# Side-chain changes in a minibinder against a dinitrogenase iron-molybdenum cofactor biosynthesis domain-containing protein

Target sequence, from the Bacteroidota/Chlorobiota group: MKIIVTSTGKQLSSPFDLRFGRAAYLCLYDEKTGEINFIENKNAETNAGVGIQTAEKMAELGVGKVISGDFGPKAKSLLDKFNIQMVVLQNGNNTIQDIINKLKV

Starting minibinder, 83 residues: SRLLREVELKDKETGDRYLVRQEEVPDNESPESMRIRFTAFLGGEPQVTLDNRFPKTASQREIEAGAMPVLLVLLGVPEYEVQ

Folding the sequences together gives this model.
């Protein structure tokens, strides 16, 4: 399964980004291969509809699960239509490495 | 949202007590399914929230099997006791 974790930066040491649509980076973790890739979220600094555009990006990447802190209602509706599981972490005191380590179990 | 169940869990390693709340959330996209939200609280503060879609015919066991493993992993709770 491919998993996105929203990130403030492009390093494993980067803090988790609580924002879904405006997250600076998307950390793509592939559970099958263990590969980790950071993708710049070009939607983060653009106009209205950021959450919709970011949700459409999730479907384009073939993601099964997204971990973030806050999903807008339109983004939630689209992610549901795409059959993408949403996970909300309310505590932003995690690095991307912390979250990836929990997922590896 | 409609409250379905609350369970208190104790982390066997740390002794931390989590309240796990299960709620039904309206699913405007499909009348044949429901969305079930799991929220784990520590000291009254939400820590992890999962929102999964299930058929309205899903059993409680099926719902928990689909959500509890992920919830516990993200909480970092490898072993727990139901209170």
């Amino acid at each position: 399964m491919k998993i996105i974790v929203t990130s403030t930066g492009k390093q494993l040491s980067s803090p988790f980004d609580l924002r879904f649509g405006r997250a600076a980076y998307l950390c793509l973790y592939d559970e099958k291969t263990g590969e980790i890739n950071f993708i710049e979220n070009k939607n983060a600094e653009t106009n209205a509809g950021v959450g919709i555009q970011t949700a459409e990006k999730m479907a384009e990447l073939g993601v099964g699960k997204v971990i973030s802190g806050d999903f807008g209602p339109k983004a939630k509706s689209l992610l549901d239509k795409f059959n993408i599981q949403m996970v909300v972490l309310q505590n932003g005191n995690n690095t991307i490495q912390d979250i990836i380590n929990k997922l590896k179990v | 949202s409609r409250l379905l169940r609350e369970v208190e869990l104790k982390d066997k390693e740390t002794g931390d007590r989590y309240l796990v709340r299960q709620e039904e959330v309206p699913d405007n996209e499909s009348p044949e399914s429901m969305r079930i939200r799991f929220t784990a609280f520590l000291g009254g503060e939400p820590q992890v929230t999962l929102d999964n879609r299930f058929p309205k015919t899903a059993s409680q066991r099926e719902i928990e099997a689909g959500a509890m493993p992920v919830l516990l992993v993200l909480l970092g709770v490898p072993e727990y006791e139901v209170q």

The site centres on a target strand spanning Gln85 to Leu89, which pairs with the binder's fourth strand. On one side lies a target helix bearing Asp80 and Lys81; on the other are target Lys65 and a helix bearing Lys102 and Leu103.

All structures and binding effects described here are computed, not measured. Each mutant is compared with the reference, the best design up to that point, beginning with the starting sequence. Changed residues always belong to the binder.

## 1. Arg53Asn and Val73Trp

Arg53, in the fourth strand, forms a salt bridge with target Asp80, while helical Val73 rests against target Lys102 and Val105. The mutant scores below the reference and yields no reliable model of the complex. Either the lost charge or the added bulk could be responsible.

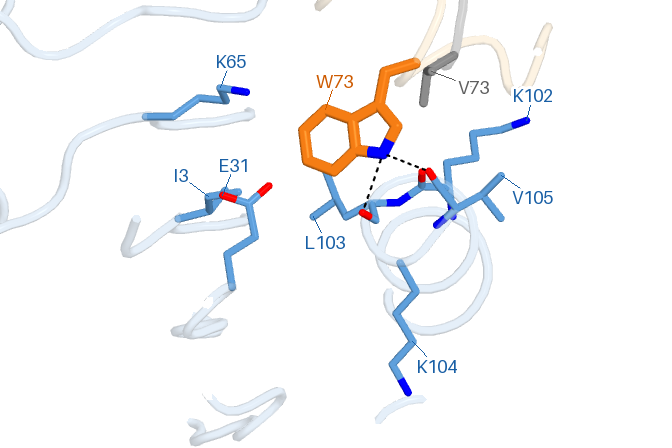
Val73Trp near target Lys102, Leu103 and Val105, with the old side chain gray, the new one orange and target residues blue. Here and below, any dashes link polar atoms that lie close in one sampled model; some don't hold up in repeat predictions, and the text doesn't count them.

## 2. Pro46Thr

Pro46 lies against target Gln90 from the fourth strand. Predicted affinity falls with threonine, and the binder's placement becomes uncertain. Proline's ring may help by restraining the backbone near the paired strands.

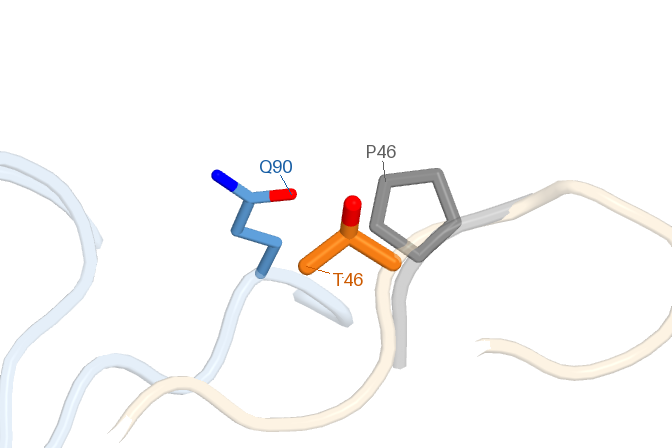
Pro46Thr beside target Gln90.

## 3. Glu29His and Thr49Val

Loop residue Glu29 touches target Lys81. Thr49, in the fourth strand, pairs with the backbone of target Val88 and hydrogen-bonds to target Gln90. The predicted effect is negative. Valine lacks threonine's hydroxyl, but without a dependable structure the cause remains open.

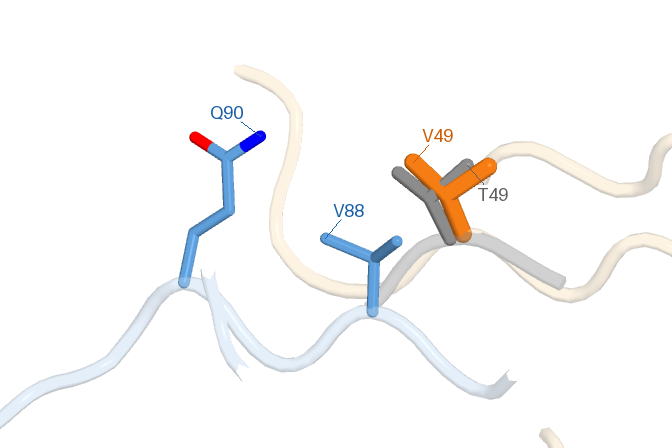
Thr49Val with target Val88 and Gln90.

## 4. Arg37Asp and Val48Asn

Arg37, in the third strand, has no persistent target contact; Val48, in the fourth, hydrogen-bonds through its backbone to target Gln90. These changes are predicted to weaken binding, and the docking is unresolved. Both new residues generally suit strands poorly, which may contribute.

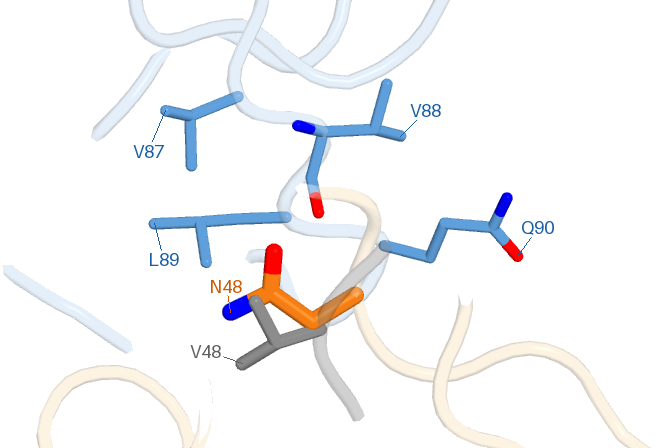
Val48Asn alongside target Val87 to Gln90.

## 5. Arg37Leu and Gln47Asn

Arg37 lacks a stable target partner, whereas Gln47 shares a backbone hydrogen bond with target Gln90 from the fourth strand. Predicted affinity falls. No trustworthy complex is available to explain why, and the starting design remains the reference.

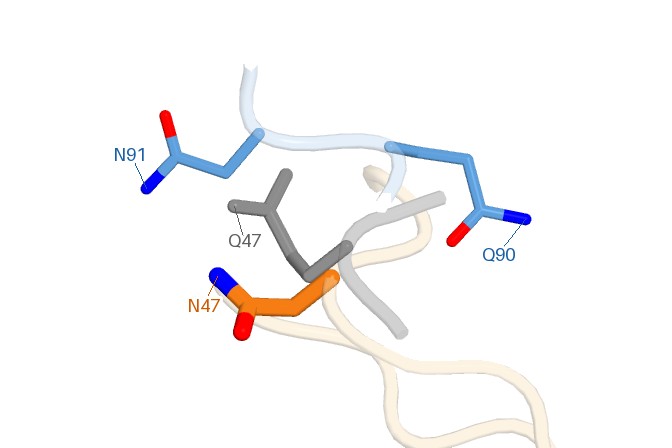
Gln47Asn near target Gln90 and Asn91.

## 6. Leu50Ile and Val70Thr

Leu50, in the fourth strand, sits against target Val87, and helical Val70 only grazes target Lys65. This mutant scores far above the reference, and both changes are carried forward.

Ile50 covers target Gln85 as well as Val87, while Thr70 lies against target Lys65 and hydrogen-bonds to it. Elsewhere in the binder helix, the Gly66 backbone bonds to target Gln85, Val73 meets target Leu103, and Leu74 meets target Ile67. A strand-favoring isoleucine and a hydroxyl facing lysine plausibly seat the binder better, though their contributions cannot be separated.

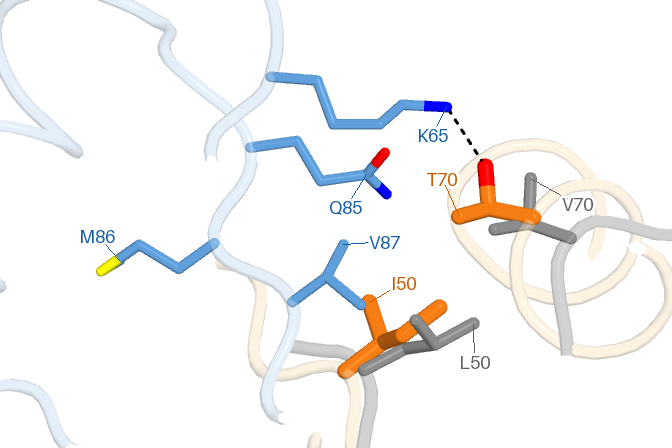
Leu50Ile and Val70Thr with target Lys65, Gln85 and Val87.

## 7. Val73Gly

Val73 now contacts target Leu103. Removing its side chain leaves predicted affinity about level, and the reference stands. Gly73 only brushes target Lys102, and some nearby helix contacts disappear. New contacts from binder Arg35 and Arg53 to target Asp80 may compensate.

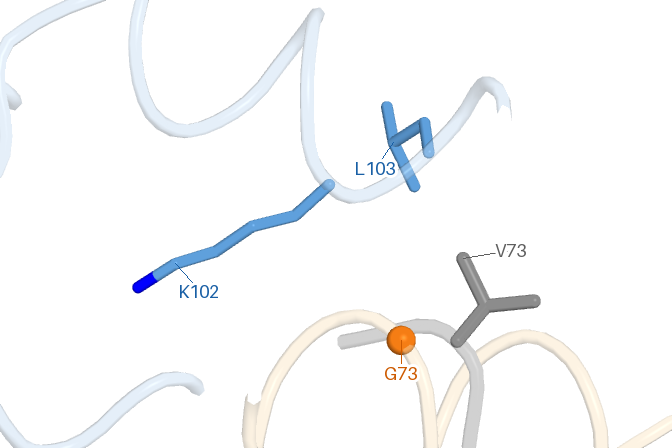
Val73Gly beside target Lys102 and Leu103.

## 8. Asp27Ser

Asp27 occupies a loop and makes no lasting contact with the target. Serine is predicted to strengthen binding and is retained. Ser27 hydrogen-bonds to target Asp80, suggesting that a neutral hydroxyl can approach where a carboxylate would be repelled. Binder Glu29 now lies against target Asp80 and Lys81, while hydrogen bonds to target Ser77 and Gln90 are lost.

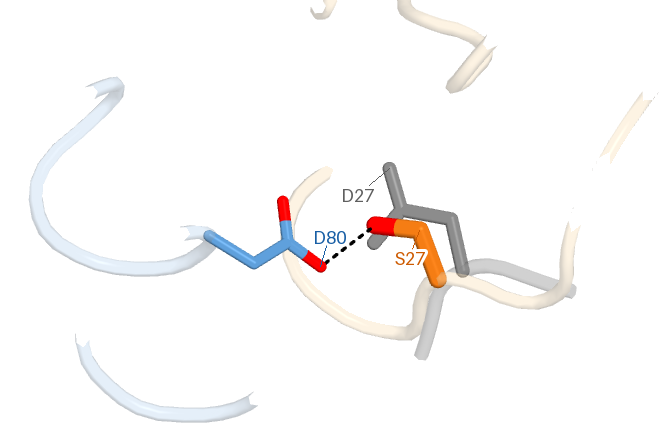
Asp27Ser near target Asp80, with the old binder superimposed on the new pose.

## 9. Glu29Val

Glu29 touches target Asp80 and Lys81, placing its negative charge near that of the aspartate. Predicted affinity rises, and the mutant becomes the reference. Val29 keeps both contacts, so the gain probably comes from relieving repulsion while preserving packing.

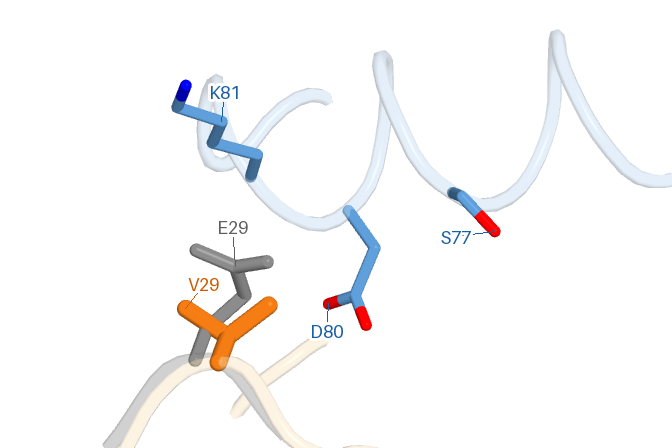
Glu29Val with target Ser77, Asp80 and Lys81.

## 10. Val29Phe and Leu74Trp

Val29 rests on target Asp80 and Lys81, and the backbone of helical Leu74 hydrogen-bonds to target Lys102. The predicted effect is strongly negative.

Trp74 reaches a largely hydrophobic target patch including Ile67, Val87, Leu89, Ile99 and Leu103. However, Phe29 loses target Asp80, and binder Gly66 loses its bond to target Gln85. The large rings may displace the binder despite the added packing.

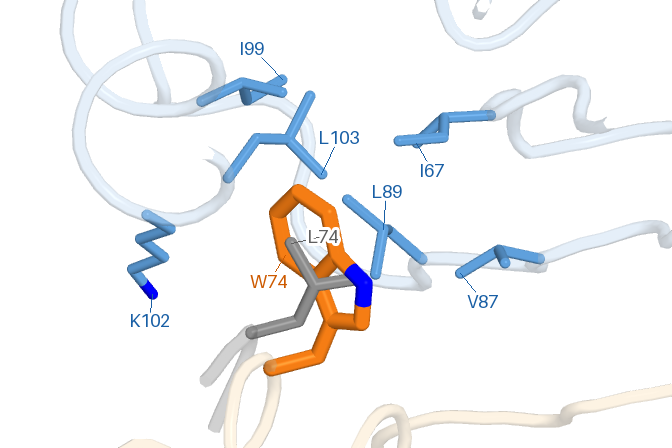
Leu74Trp among target Ile67, Val87, Leu89, Ile99 and Leu103.

## 11. Asp51Gly and Leu74Gln

Asp51, in the fourth strand, contacts target Met86 and pairs with its backbone; Leu74 bonds to target Lys102. The mutant scores far below the reference. Both backbone bonds survive and Gln74 touches target Leu89, but the Met86 packing disappears, as does binder Arg53's salt bridge. Glycine may loosen the strand, and glutamine may suit the hydrophobic patch poorly.

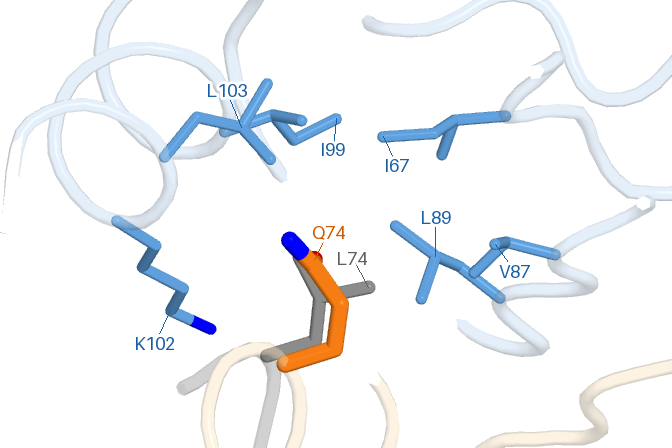
Leu74Gln near target Val87, Leu89 and Lys102.

## 12. Pro46Leu and Leu74Ile

Pro46 now only skims target Gln90, while Leu74 has its backbone bond to target Lys102. Together the changes are predicted to diminish binding. Ile74 keeps that bond and Leu46 contacts Gln90 more fully, but binder Gln47 loses its backbone pairing there. Fraying at this end of the strand could outweigh the extra contact.

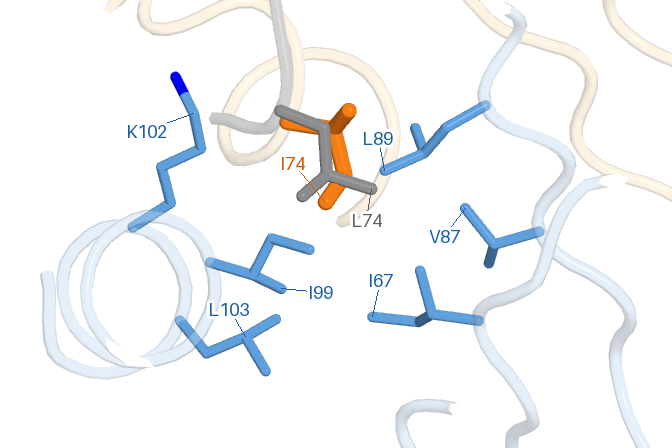
Leu74Ile near target Leu89, Lys102 and Leu103.

## 13. Thr70Trp and Leu74Ile

From the binder helix, Thr70 hydrogen-bonds to target Lys65 and Leu74 to target Lys102. Predicted affinity falls sharply. Trp70 lies against target Ile3, Lys65 and Leu103, and Ile74 against target Val87, but both hydrogen bonds vanish, along with binder Gly66's bond to target Gln85. Added packing seems a poor substitute for these polar anchors.

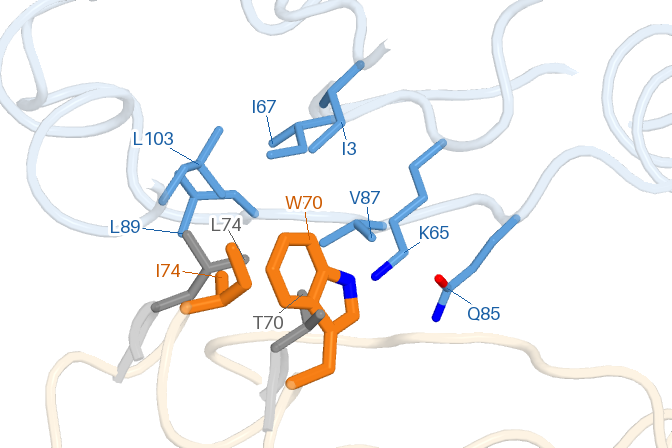
Thr70Trp and Leu74Ile with target Ile3, Lys65, Val87 and Leu103.

## 14. Thr49Trp and Arg53Gln

Thr49 pairs with target Val88, and Arg53 forms its salt bridge with target Asp80. The changes are predicted to weaken binding greatly. Trp49 preserves the pairing, but Gln53 makes only glancing contact with target Asp80 and Asn83. Binder Ser27 and Arg35 also lose contacts with Asp80, suggesting disruption around that residue, although neither change is isolated.

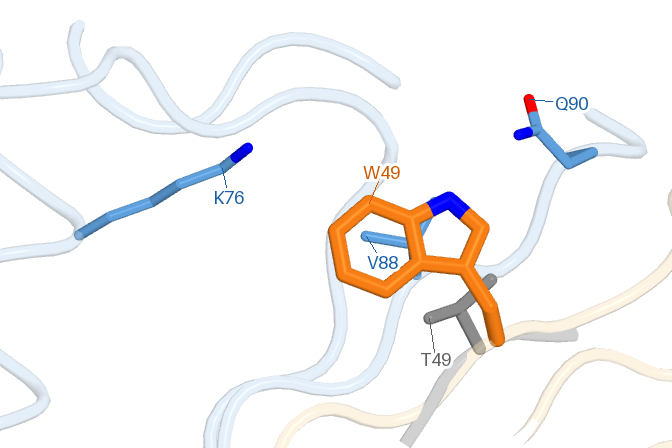
Thr49Trp with target Lys76, Val88 and Gln90.

## 15. Arg35Leu

Arg35, in the third strand, lies against target Asp80 and forms a salt bridge with it. The predicted effect is positive, and leucine is kept. Leu35 maintains the packing, while binder Arg37 comes near the like charge of target Lys76 and binder Thr49 loses packing against target Val88. These contacts do not explain the gain; possibly binder Arg53 already supplies enough countercharge for Asp80.

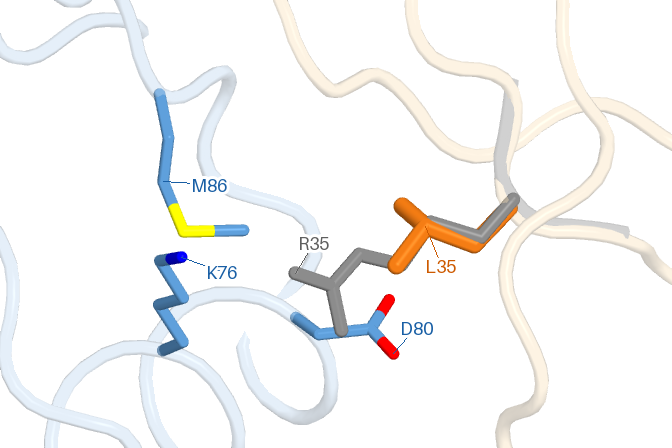
Arg35Leu with target Lys76, Asp80 and Met86.

## 16. Ala67Leu

Ala67, in the binder helix, is in marginal contact with target Gln85. The mutant scores about level with the reference and is not carried forward. Leu67 remains just as peripheral, which may explain the neutral result, although binder Asn52 gains a hydrogen bond to Gln85.

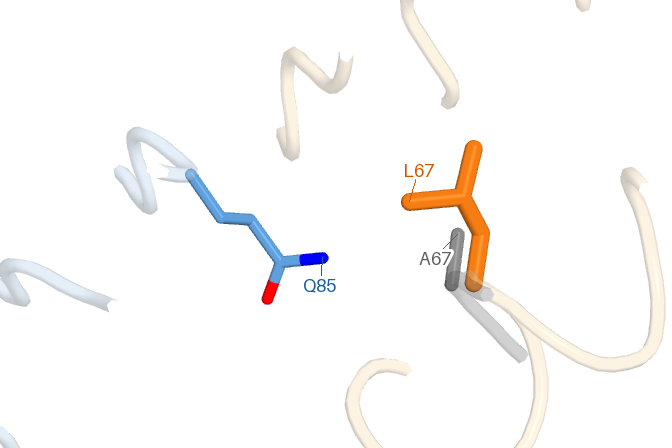
Ala67Leu beside target Gln85.

## 17. Ala67Ile and Val73Gly

Ala67 grazes target Gln85, and Val73 now rests on target Val105. The pair is predicted to boost binding, and both changes are retained.

Neither new residue makes much contact. Binder Asn52 gains a hydrogen bond to target Gln85, and binder Leu74 trades its bond to target Lys102 for packing against target Leu103. The helix may settle differently. Val73Gly alone is neutral in an earlier reference, but that does not isolate the effect of Ala67Ile here.

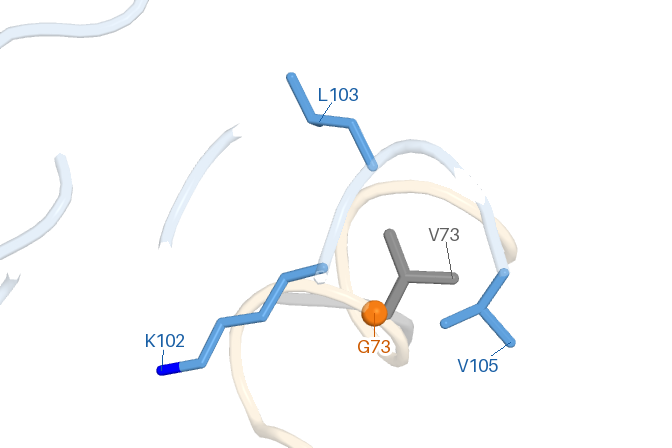
Val73Gly with target Lys102, Leu103 and Val105.

## 18. Leu35Val and Ile67Leu

Leu35 sits against target Asp80, while binder Ile67 lightly touches target Gln85. Predicted affinity falls steeply. The shorter Val35 scarcely reaches Asp80, Leu67 stays peripheral, and binder Asn52 and Gly66 lose their hydrogen bonds to Gln85. Loosening at either site could account for the decline.

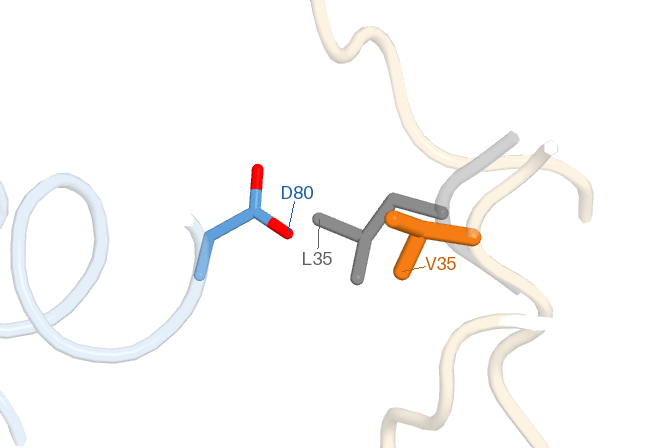
Leu35Val beside target Asp80.

## Final design and target preferences

The best design is mutant 17, which carries Asp27Ser, Glu29Val, Arg35Leu, Leu50Ile, Ala67Ile, Val70Thr and Val73Gly. It scores far above the start, and its interface is predicted with confidence.

Final sequence: SRLLREVELKDKETGDRYLVRQEEVPSNVSPESMLIRFTAFLGGEPQVTIDNRFPKTASQREIEAGIMPTLLGLLGVPEYEVQ

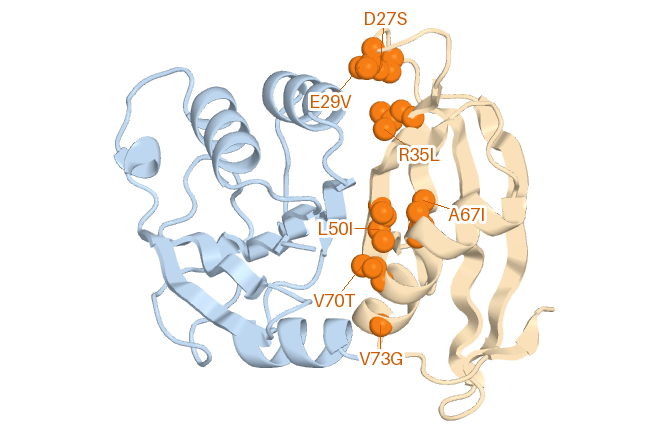
The final complex, with the target pale blue, the binder pale orange and side chains that differ from the start as orange spheres.

The predictions favor an intact binder strand, with Gln47, Thr49 and Asp51 pairing with the backbone of target Gln90, Val88 and Met86. The largest predicted gain combines a branched hydrophobic Ile50 over target Val87 with a small hydroxyl-bearing Thr70 facing target Lys65. Around target Asp80, they favor one positive binder residue, Arg53, among neutral neighbors: Ser27 for hydrogen bonding, and Val29 and Leu35 for packing. In the binder helix, Ile67 and Gly73 are favored together, alongside Leu74.

The predictions argue against acidic side chains near target Asp80 and against threonine in place of binder Pro46. More tentatively, since the evidence comes from paired changes, they disfavor large aromatic residues at the interface, replacing binder Arg53 or Leu74, shortening binder Leu35, and losing the hydrogen bonds to target Gln85.